A surface that mixes exposed hydrophobic side chains with charged ones poses a double problem: a binder has to cover the greasy parts without stranding charges away from water. Our target, a polyketide cyclase from Actinomycetes, has such a site, with tryptophans, isoleucines, arginines and lysines spread over strands, loops and a neighbouring helix.

Target sequence: MANRERIESSIEIDAPPAQVWKVVSDLEGMGRRSPQCRKMIVRGGEVKRGTRTININRQGWKVWPTRSYVKVFEPERTLALKIAENGTVWTYDLEPTPTGTRLTEARTAPDGVAAISNTLTKYVLGGTDNFERGLQAGIEETLQKIKAEVEGR

Starting minibinder, 70 residues: MKNLSKSERIFSLMFKLFSKFPDRFYFVFIFLGFYNGGGDDDNFPWDADEILLFLEELLPFLEKEEEEEQ

The two are predicted to dock like this:
Amino acid sequence: MANRERIESSIEIDAPPAQVWKVVSDLEGMGRRSPQCRKMIVRGGEVKRGTRTININRQGWKVWPTRSYVKVFEPERTLALKIAENGTVWTYDLEPTPTGTRLTEARTAPDGVAAISNTLTKYVLGGTDNFERGLQAGIEETLQKIKAEVEGR
Amino acid sequence: MKNLSKSERIFSLMFKLFSKFPDRFYFVFIFLGFYNGGGDDDNFPWDADEILLFLEELLPFLEKEEEEEQ
């Protein structure tokens, strides 16, 4: 099965966009929220458009590196990170609602997933279909953890 | 006091990783080899600063993981 072009989920958070943004833009905290990205090392100290990160990813005992950079940084509205090694873009969109914020996390592959990354996934990480099914569940888990952190739970 | 070069620090960290976590060393080595061996315009090779930073953070990360298993 070919890689999905877009994988997304949304969650309603009982807090204004400013409070949600503080958690979403805290990239070094992503390891508390993502089941797969276990550490995100922010280079340069400040998170802004163009900020680069080095990531430690984990699936069971398997550990591998990736790099990302902040492609879009629109406070209280949108954060987008591009993963250098596979070309995918991860977005966090905040939309105000009457009771708080709708947060959408999505992964897109605007130019498809890089062939080298697909080869590694196929032969080393348990196959592309299995990996992408885990991504859907991972997006949903990350959103729940962001909600819990913002809401003080 | 003598400072190690970036290459010497990278080699030292890779040697420690191989000695302490040989299965993780192979896994990490495969990924870094593919990334730098298959580079293209969309996936630039890792430079020494990036490799060093990753290895410096990886070793404590793995050591903490092992402590939690005890």

All structures and binding outcomes here are computed, and none has been checked by experiment. Each trial edits the parent, the best design so far. Target residues are labelled as such, and all others belong to the binder.

## Trial 1

Swapped into the starting design, F31T+F54Y boosts predicted binding and gives the new parent. In helix 2, the smaller T31 keeps target W64 and L120 but releases target P65, V124 and L125. In helix 3, Y54 covers target I54, I56 and P65 as phenylalanine did. Elsewhere, D42 gains a salt bridge to target K82. Neither edit can be credited alone.

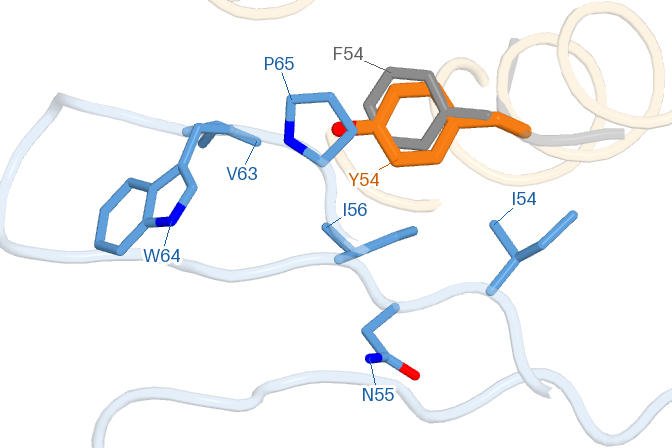
F54Y, with the old side chain gray, the new one orange, and target residues including I54, I56 and P65 blue. These views use one predicted model apiece and draw its polar contacts as dashes; some don't hold up in repeat predictions, and the text doesn't count them.

## Trial 2

With P45A+Y54R+E57I+L58I in place, the binder is predicted to underperform the parent by a wide margin. No reliable bound structure emerges. Y54R puts a charge where a ring covered hydrophobic residues, and E57I removes a salt bridge to target K39. The first is a plausible culprit, since burying charge is costly.

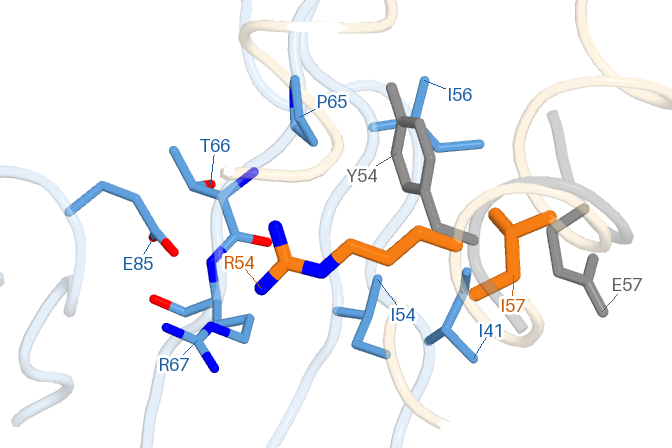
Y54R+E57I laid onto the parent's pose, near target I41, I54, I56 and P65.

## Trial 3

With the parent as baseline, F27V+L32M lowers predicted affinity. In helix 2, F27 spans target W61 through W64, plus V124 and L125, whereas valine reaches only target W61. M32 loses leucine's contact with target P65, and R24 its hydrogen bond to the backbone of target W61. Poorer hydrophobic coverage probably contributes.

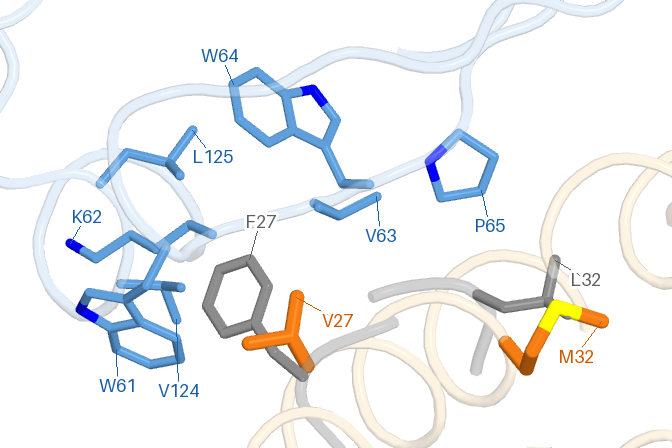
F27V+L32M beside target W61, W64, P65 and V124.

## Trial 4

Following F27V+W46F+L58M+F61M, the binder is expected to bind less tightly. V27 again covers less surface. In the loop, F46 retains target P65 and R67 but loses target I54 and T66 and, lacking the indole NH, the hydrogen bond to target E85. Both methionines reach target I56 and V63, apparently without compensating.

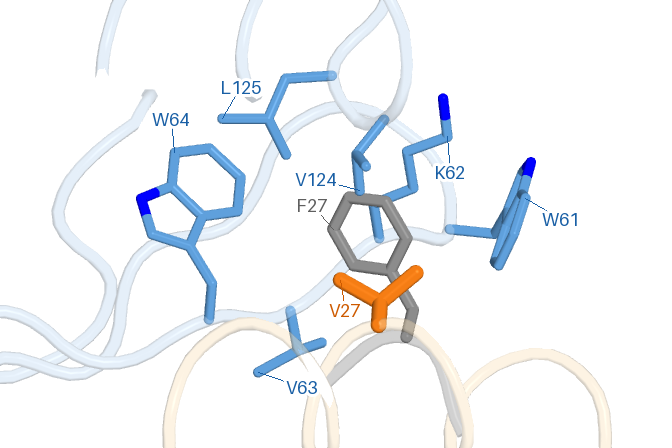
F27V beside target W61, W64 and V124.

## Trial 5

Set R24K+Y35F+D49L+E57R against the parent: the variant is predicted to bind far more weakly. It cannot be placed reliably, so we reason from the parent, where R24 hydrogen-bonds to the backbone of target W61 and E57 pairs with target K39. Removing two acids and adding a positive charge may suit this basic surface poorly.

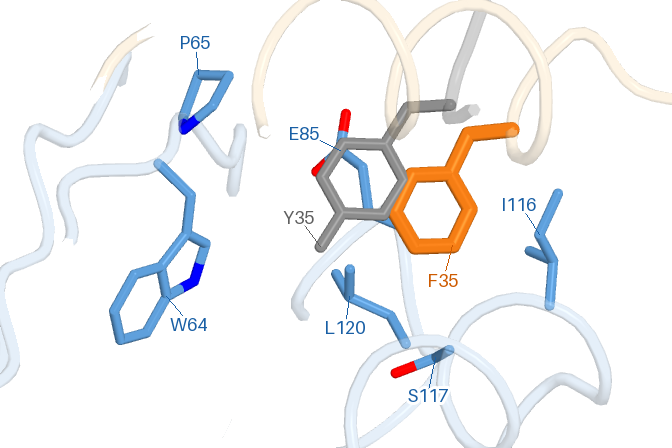
Y35F laid onto the parent's pose, near target P65, E85 and L120.

## Trial 6

For D40M+N43W, the predicted direction of binding is downward. In the loop, M40 trades a marginal contact with target A84 for one with target I116, while W43 meets only target A84, as asparagine did. F27 loses target L125, and D42 its salt bridge to target K82. The added hydrophobic bulk may find too little to bury itself against.

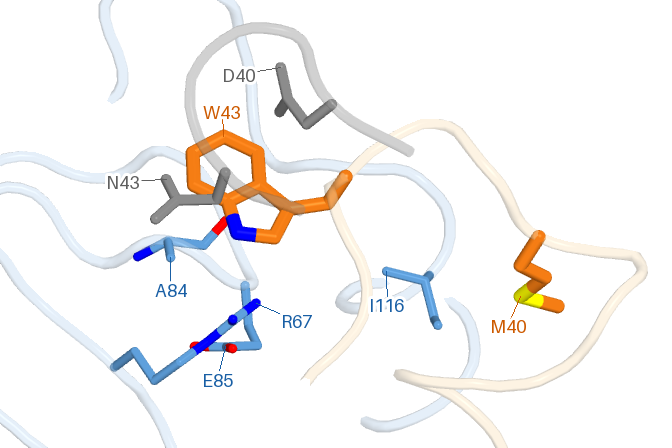
D40M+N43W near target A84 and I116, with the parent laid onto the new pose.

## Trial 7

Introduced into the parent, V28K+D42E+Y54I+F61Q severely impairs predicted binding. No dependable pose results. In the parent, V28 rests on target V63, while Y54 and F61 both cover target I56. Losing two rings and placing lysine against a nonpolar residue plausibly disrupts this hydrophobic patch.

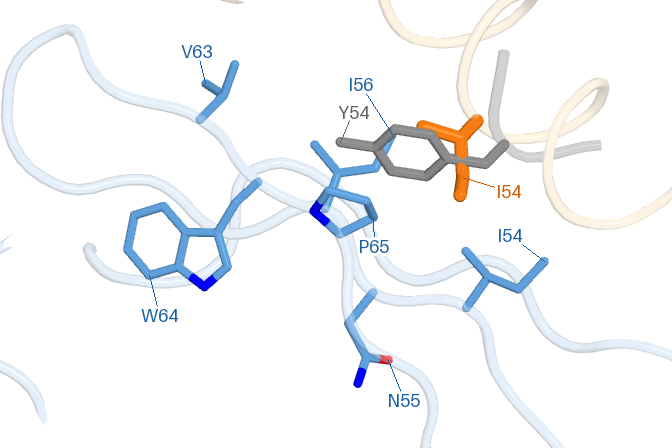
Y54I beside target I54, I56 and P65.

## Trial 8

With D23K+V28A in place, the binder is predicted to outbind the parent, and both helix 2 edits carry forward. K23 lies against target W61, which aspartate only grazed, and A28 retains target V63. Lysine's long, positively tipped chain suits an aromatic face, a possible reason for the gain, though the edits are not tested separately.

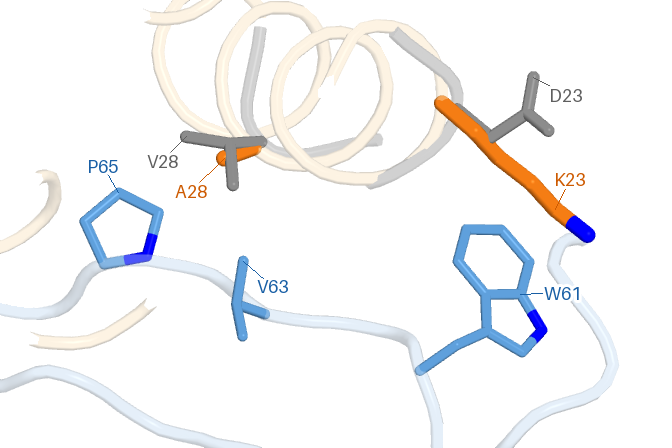
D23K+V28A beside target W61, V63 and P65.

## Trial 9

Relative to the parent, T31I+Y35N+N43E+E57A keeps predicted affinity at baseline, so the parent stays. I31 adds target P65 and L120, and N35 hydrogen-bonds to the backbone of target P65. Meanwhile, E43 loses a hydrogen bond to target R67, and A57 the salt bridge to target K39. Gains and losses may cancel.

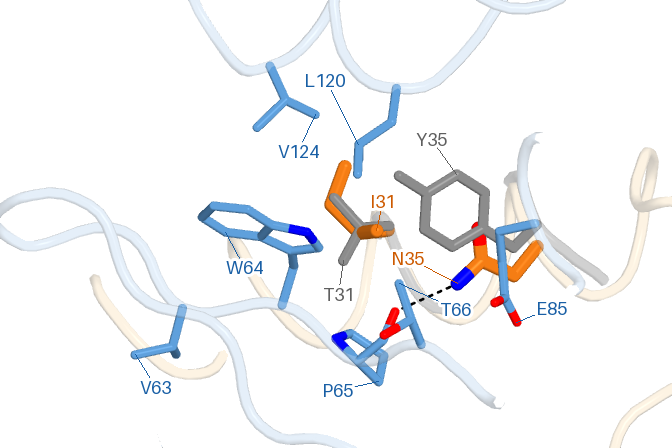
T31I+Y35N near target W64, P65, E85 and L120.

## Trial 10

Following N43E+D49Y, the binder is expected to bind about as tightly as the parent. E43 gives up asparagine's contacts with target R67, A84 and E85, while Y49 in helix 3 meets target R43 more fully than aspartate did. N43's hydrogen bond again looks dispensable.

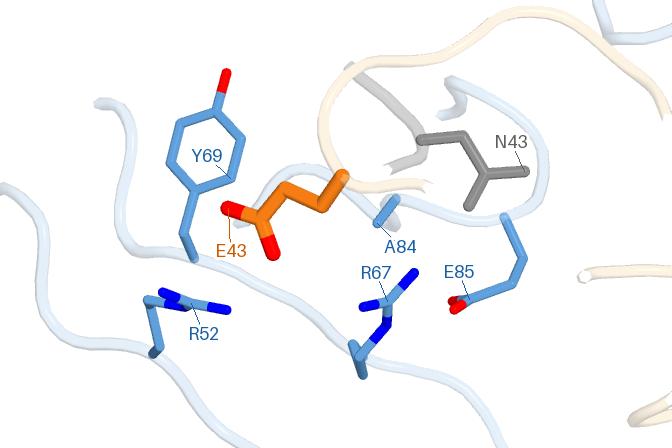
N43E near target R67, A84 and E85.

## Trial 11

Compare F27V+D42G+L58A+E65D with the parent: the variant binds more weakly in the prediction. V27 loses target V63 and W64, G42 loses target K82, and A58 scarcely reaches target I56. D65 preserves the salt bridge to target R58. Every variant carrying F27V has fallen behind, which suggests that the ring matters, although this edit never appears alone.

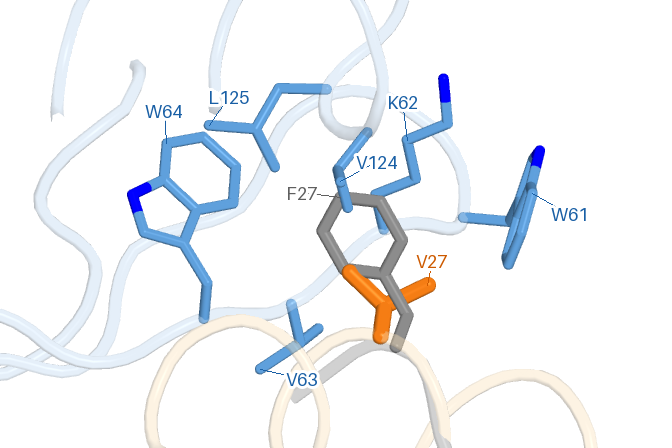
F27V beside target W61, K62, V63 and W64.

## Trial 12

For D42S+F44L+E50Q+E57K, predicted binding shows no clear shift. Salt bridges to target K82, R43, R67 and K39 disappear, so these ion pairs seem inessential, perhaps because water competes for them. Q50 still touches target I54 and hydrogen-bonds to target R67. L44 keeps its own bond to that arginine through the backbone.

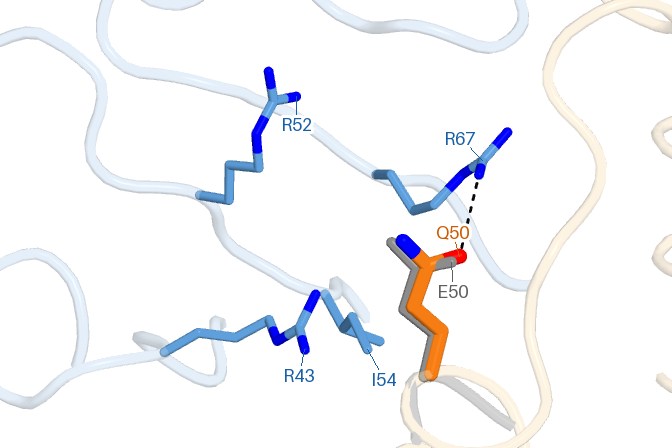
E50Q beside target R43, I54 and R67.

## Trial 13

Swapped into the parent, E50D+L53D impairs predicted binding. Both helix 3 aspartates form salt bridges to target R43, and D50 also pairs with target R67. However, D50 no longer reaches target I54, and D53 loses target I41. Ion pairing seems a poor substitute for covering these isoleucines.

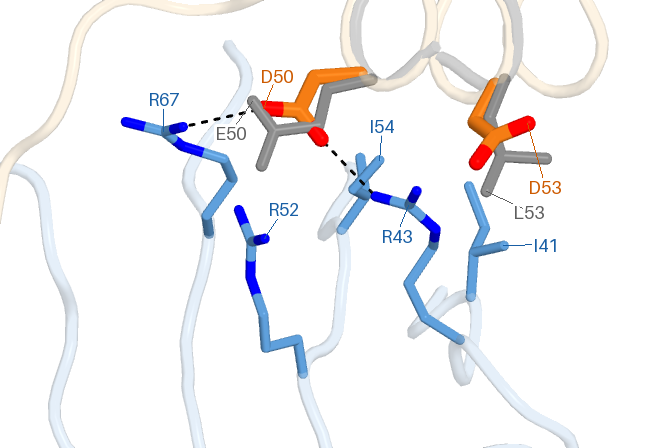
E50D+L53D near target I41, R43, I54 and R67.

## Trial 14

With D42V+N43R+W46Y+L58I in place, the binder is predicted to underperform the parent. V42 and R43 make no lasting contact, and I58 only brushes target I56 and V63. Y46 preserves the hydrogen bond to target E85 but, like phenylalanine, loses target I54 and T66. Tryptophan's breadth may therefore count for more than that bond.

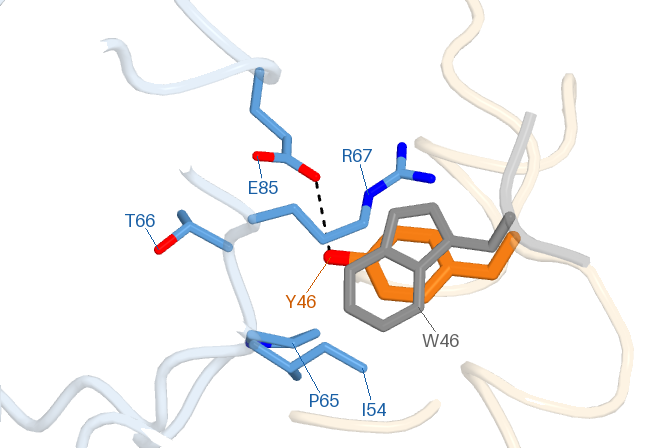
W46Y near target I54, P65, T66 and E85.

## Trial 15

Against the parent, K23G+F34N leaves predicted affinity about level. G23 gives up most contact with target W61, which cautions against crediting lysine for trial 8. In helix 2, the parent's F34 has no stable partner, and N34 merely grazes target L120.

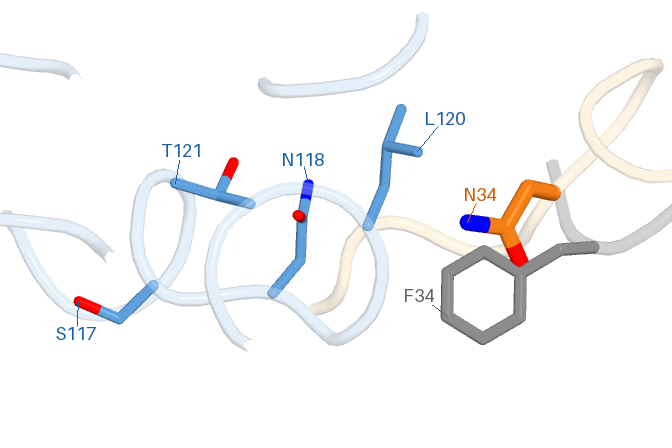
F34N near target S117, N118 and L120.

## Trial 16

Following R24Q+A28P+Y54F+F61P, the binder is expected to bind far less tightly. No trustworthy complex emerges. The prolines replace residues touching target V63, R38 and I56, and they fall in helices 2 and 3. Proline lacks the backbone NH that helical hydrogen bonding uses, so distorted helices are a likely cause.

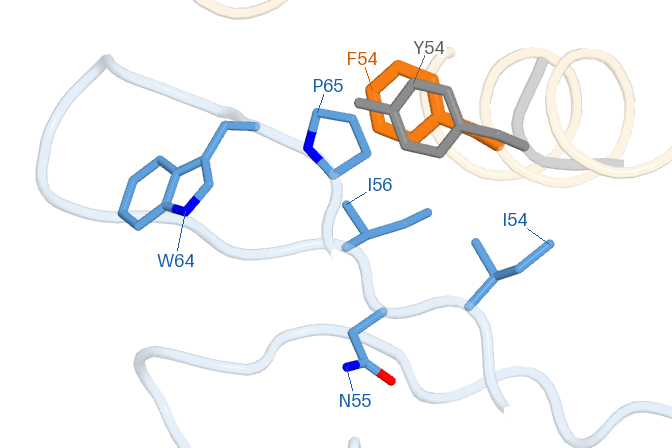
Y54F beside target I54, I56 and P65.

## Trial 17

Set F15K+F34E+G38E+L53I against the parent: the variant is predicted to bind more tightly and replaces it. Where F34 had no stable partner, E34 hydrogen-bonds to target S117 and T119 and to the backbone of target N118 and T119. A carboxylate suits the start of a helix, where backbone NH groups lack partners. F27 also gains target T119, L120 and Y123.

K15 in helix 1 and E38 in the loop stay off the interface, and I53 keeps leucine's partners. E34 is thus the likeliest contributor, though no variant isolates it.

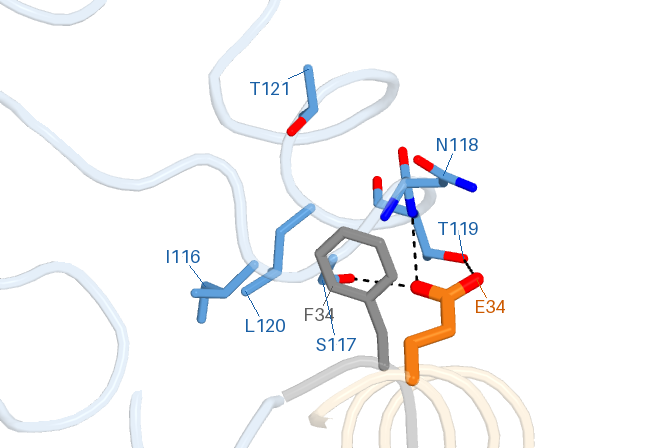
F34E beside target S117, N118 and T119.

## Trial 18

For I30K+F44D, predicted binding moves in neither direction, and the parent stays. In helix 2, K30 loses a marginal contact with target T119, while F27 and T31 both lose target L120. D44 retains the backbone hydrogen bond to target R67, which may explain why this position accepts such different side chains.

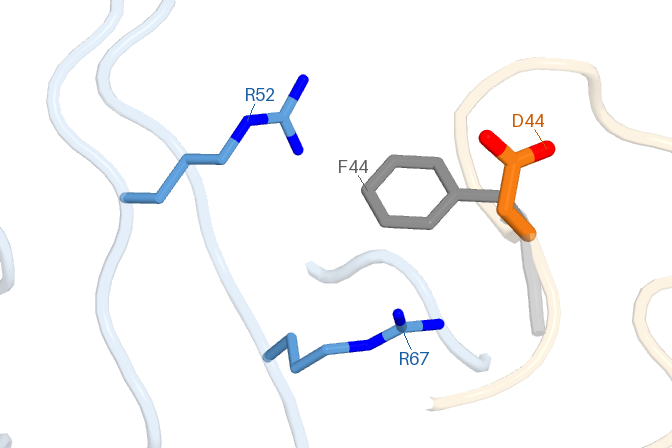
F44D near target R52 and R67.

## What this target wants

The best design overall carries F31T+F54Y, D23K+V28A and F15K+F34E+G38E+L53I, and is predicted to bind far better than the start.

Final sequence: MKNLSKSERIFSLMKKLFSKFPKRFYFAFITLGEYNGEGDDDNFPWDADEILIYLEELLPFLEKEEEEEQ

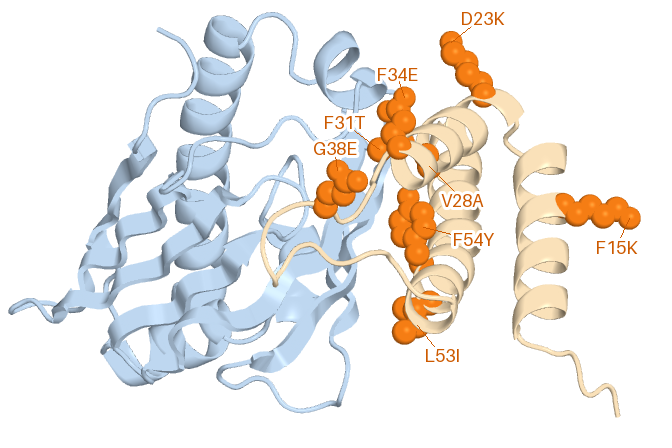
The final complex, with the target pale blue, the binder pale orange and side chains that differ from the start as orange spheres.

The predictions favor broad hydrophobic coverage with well-placed polar groups around it, although each preference is inferred from combined edits. Aromatic rings carry the interface: F27 against target W61 through W64, W46 across target I54 and P65 through R67, and Y54 and F61 around target I56. Leucine or isoleucine suits position 53, over target I41, while small side chains suffice at 28 and 31.

Among polar positions, the predictions favor glutamate at 34, facing target S117 through T119, and the reach of glutamate or glutamine at 50. Position 44 binds through its backbone and tolerates variety, and the salt bridges from 42 and 57 appear optional. The edits to avoid are those that shrink the rings at 27 or 46, put charge on the hydrophobic positions 28, 53 or 54, or place proline in the contacting helices.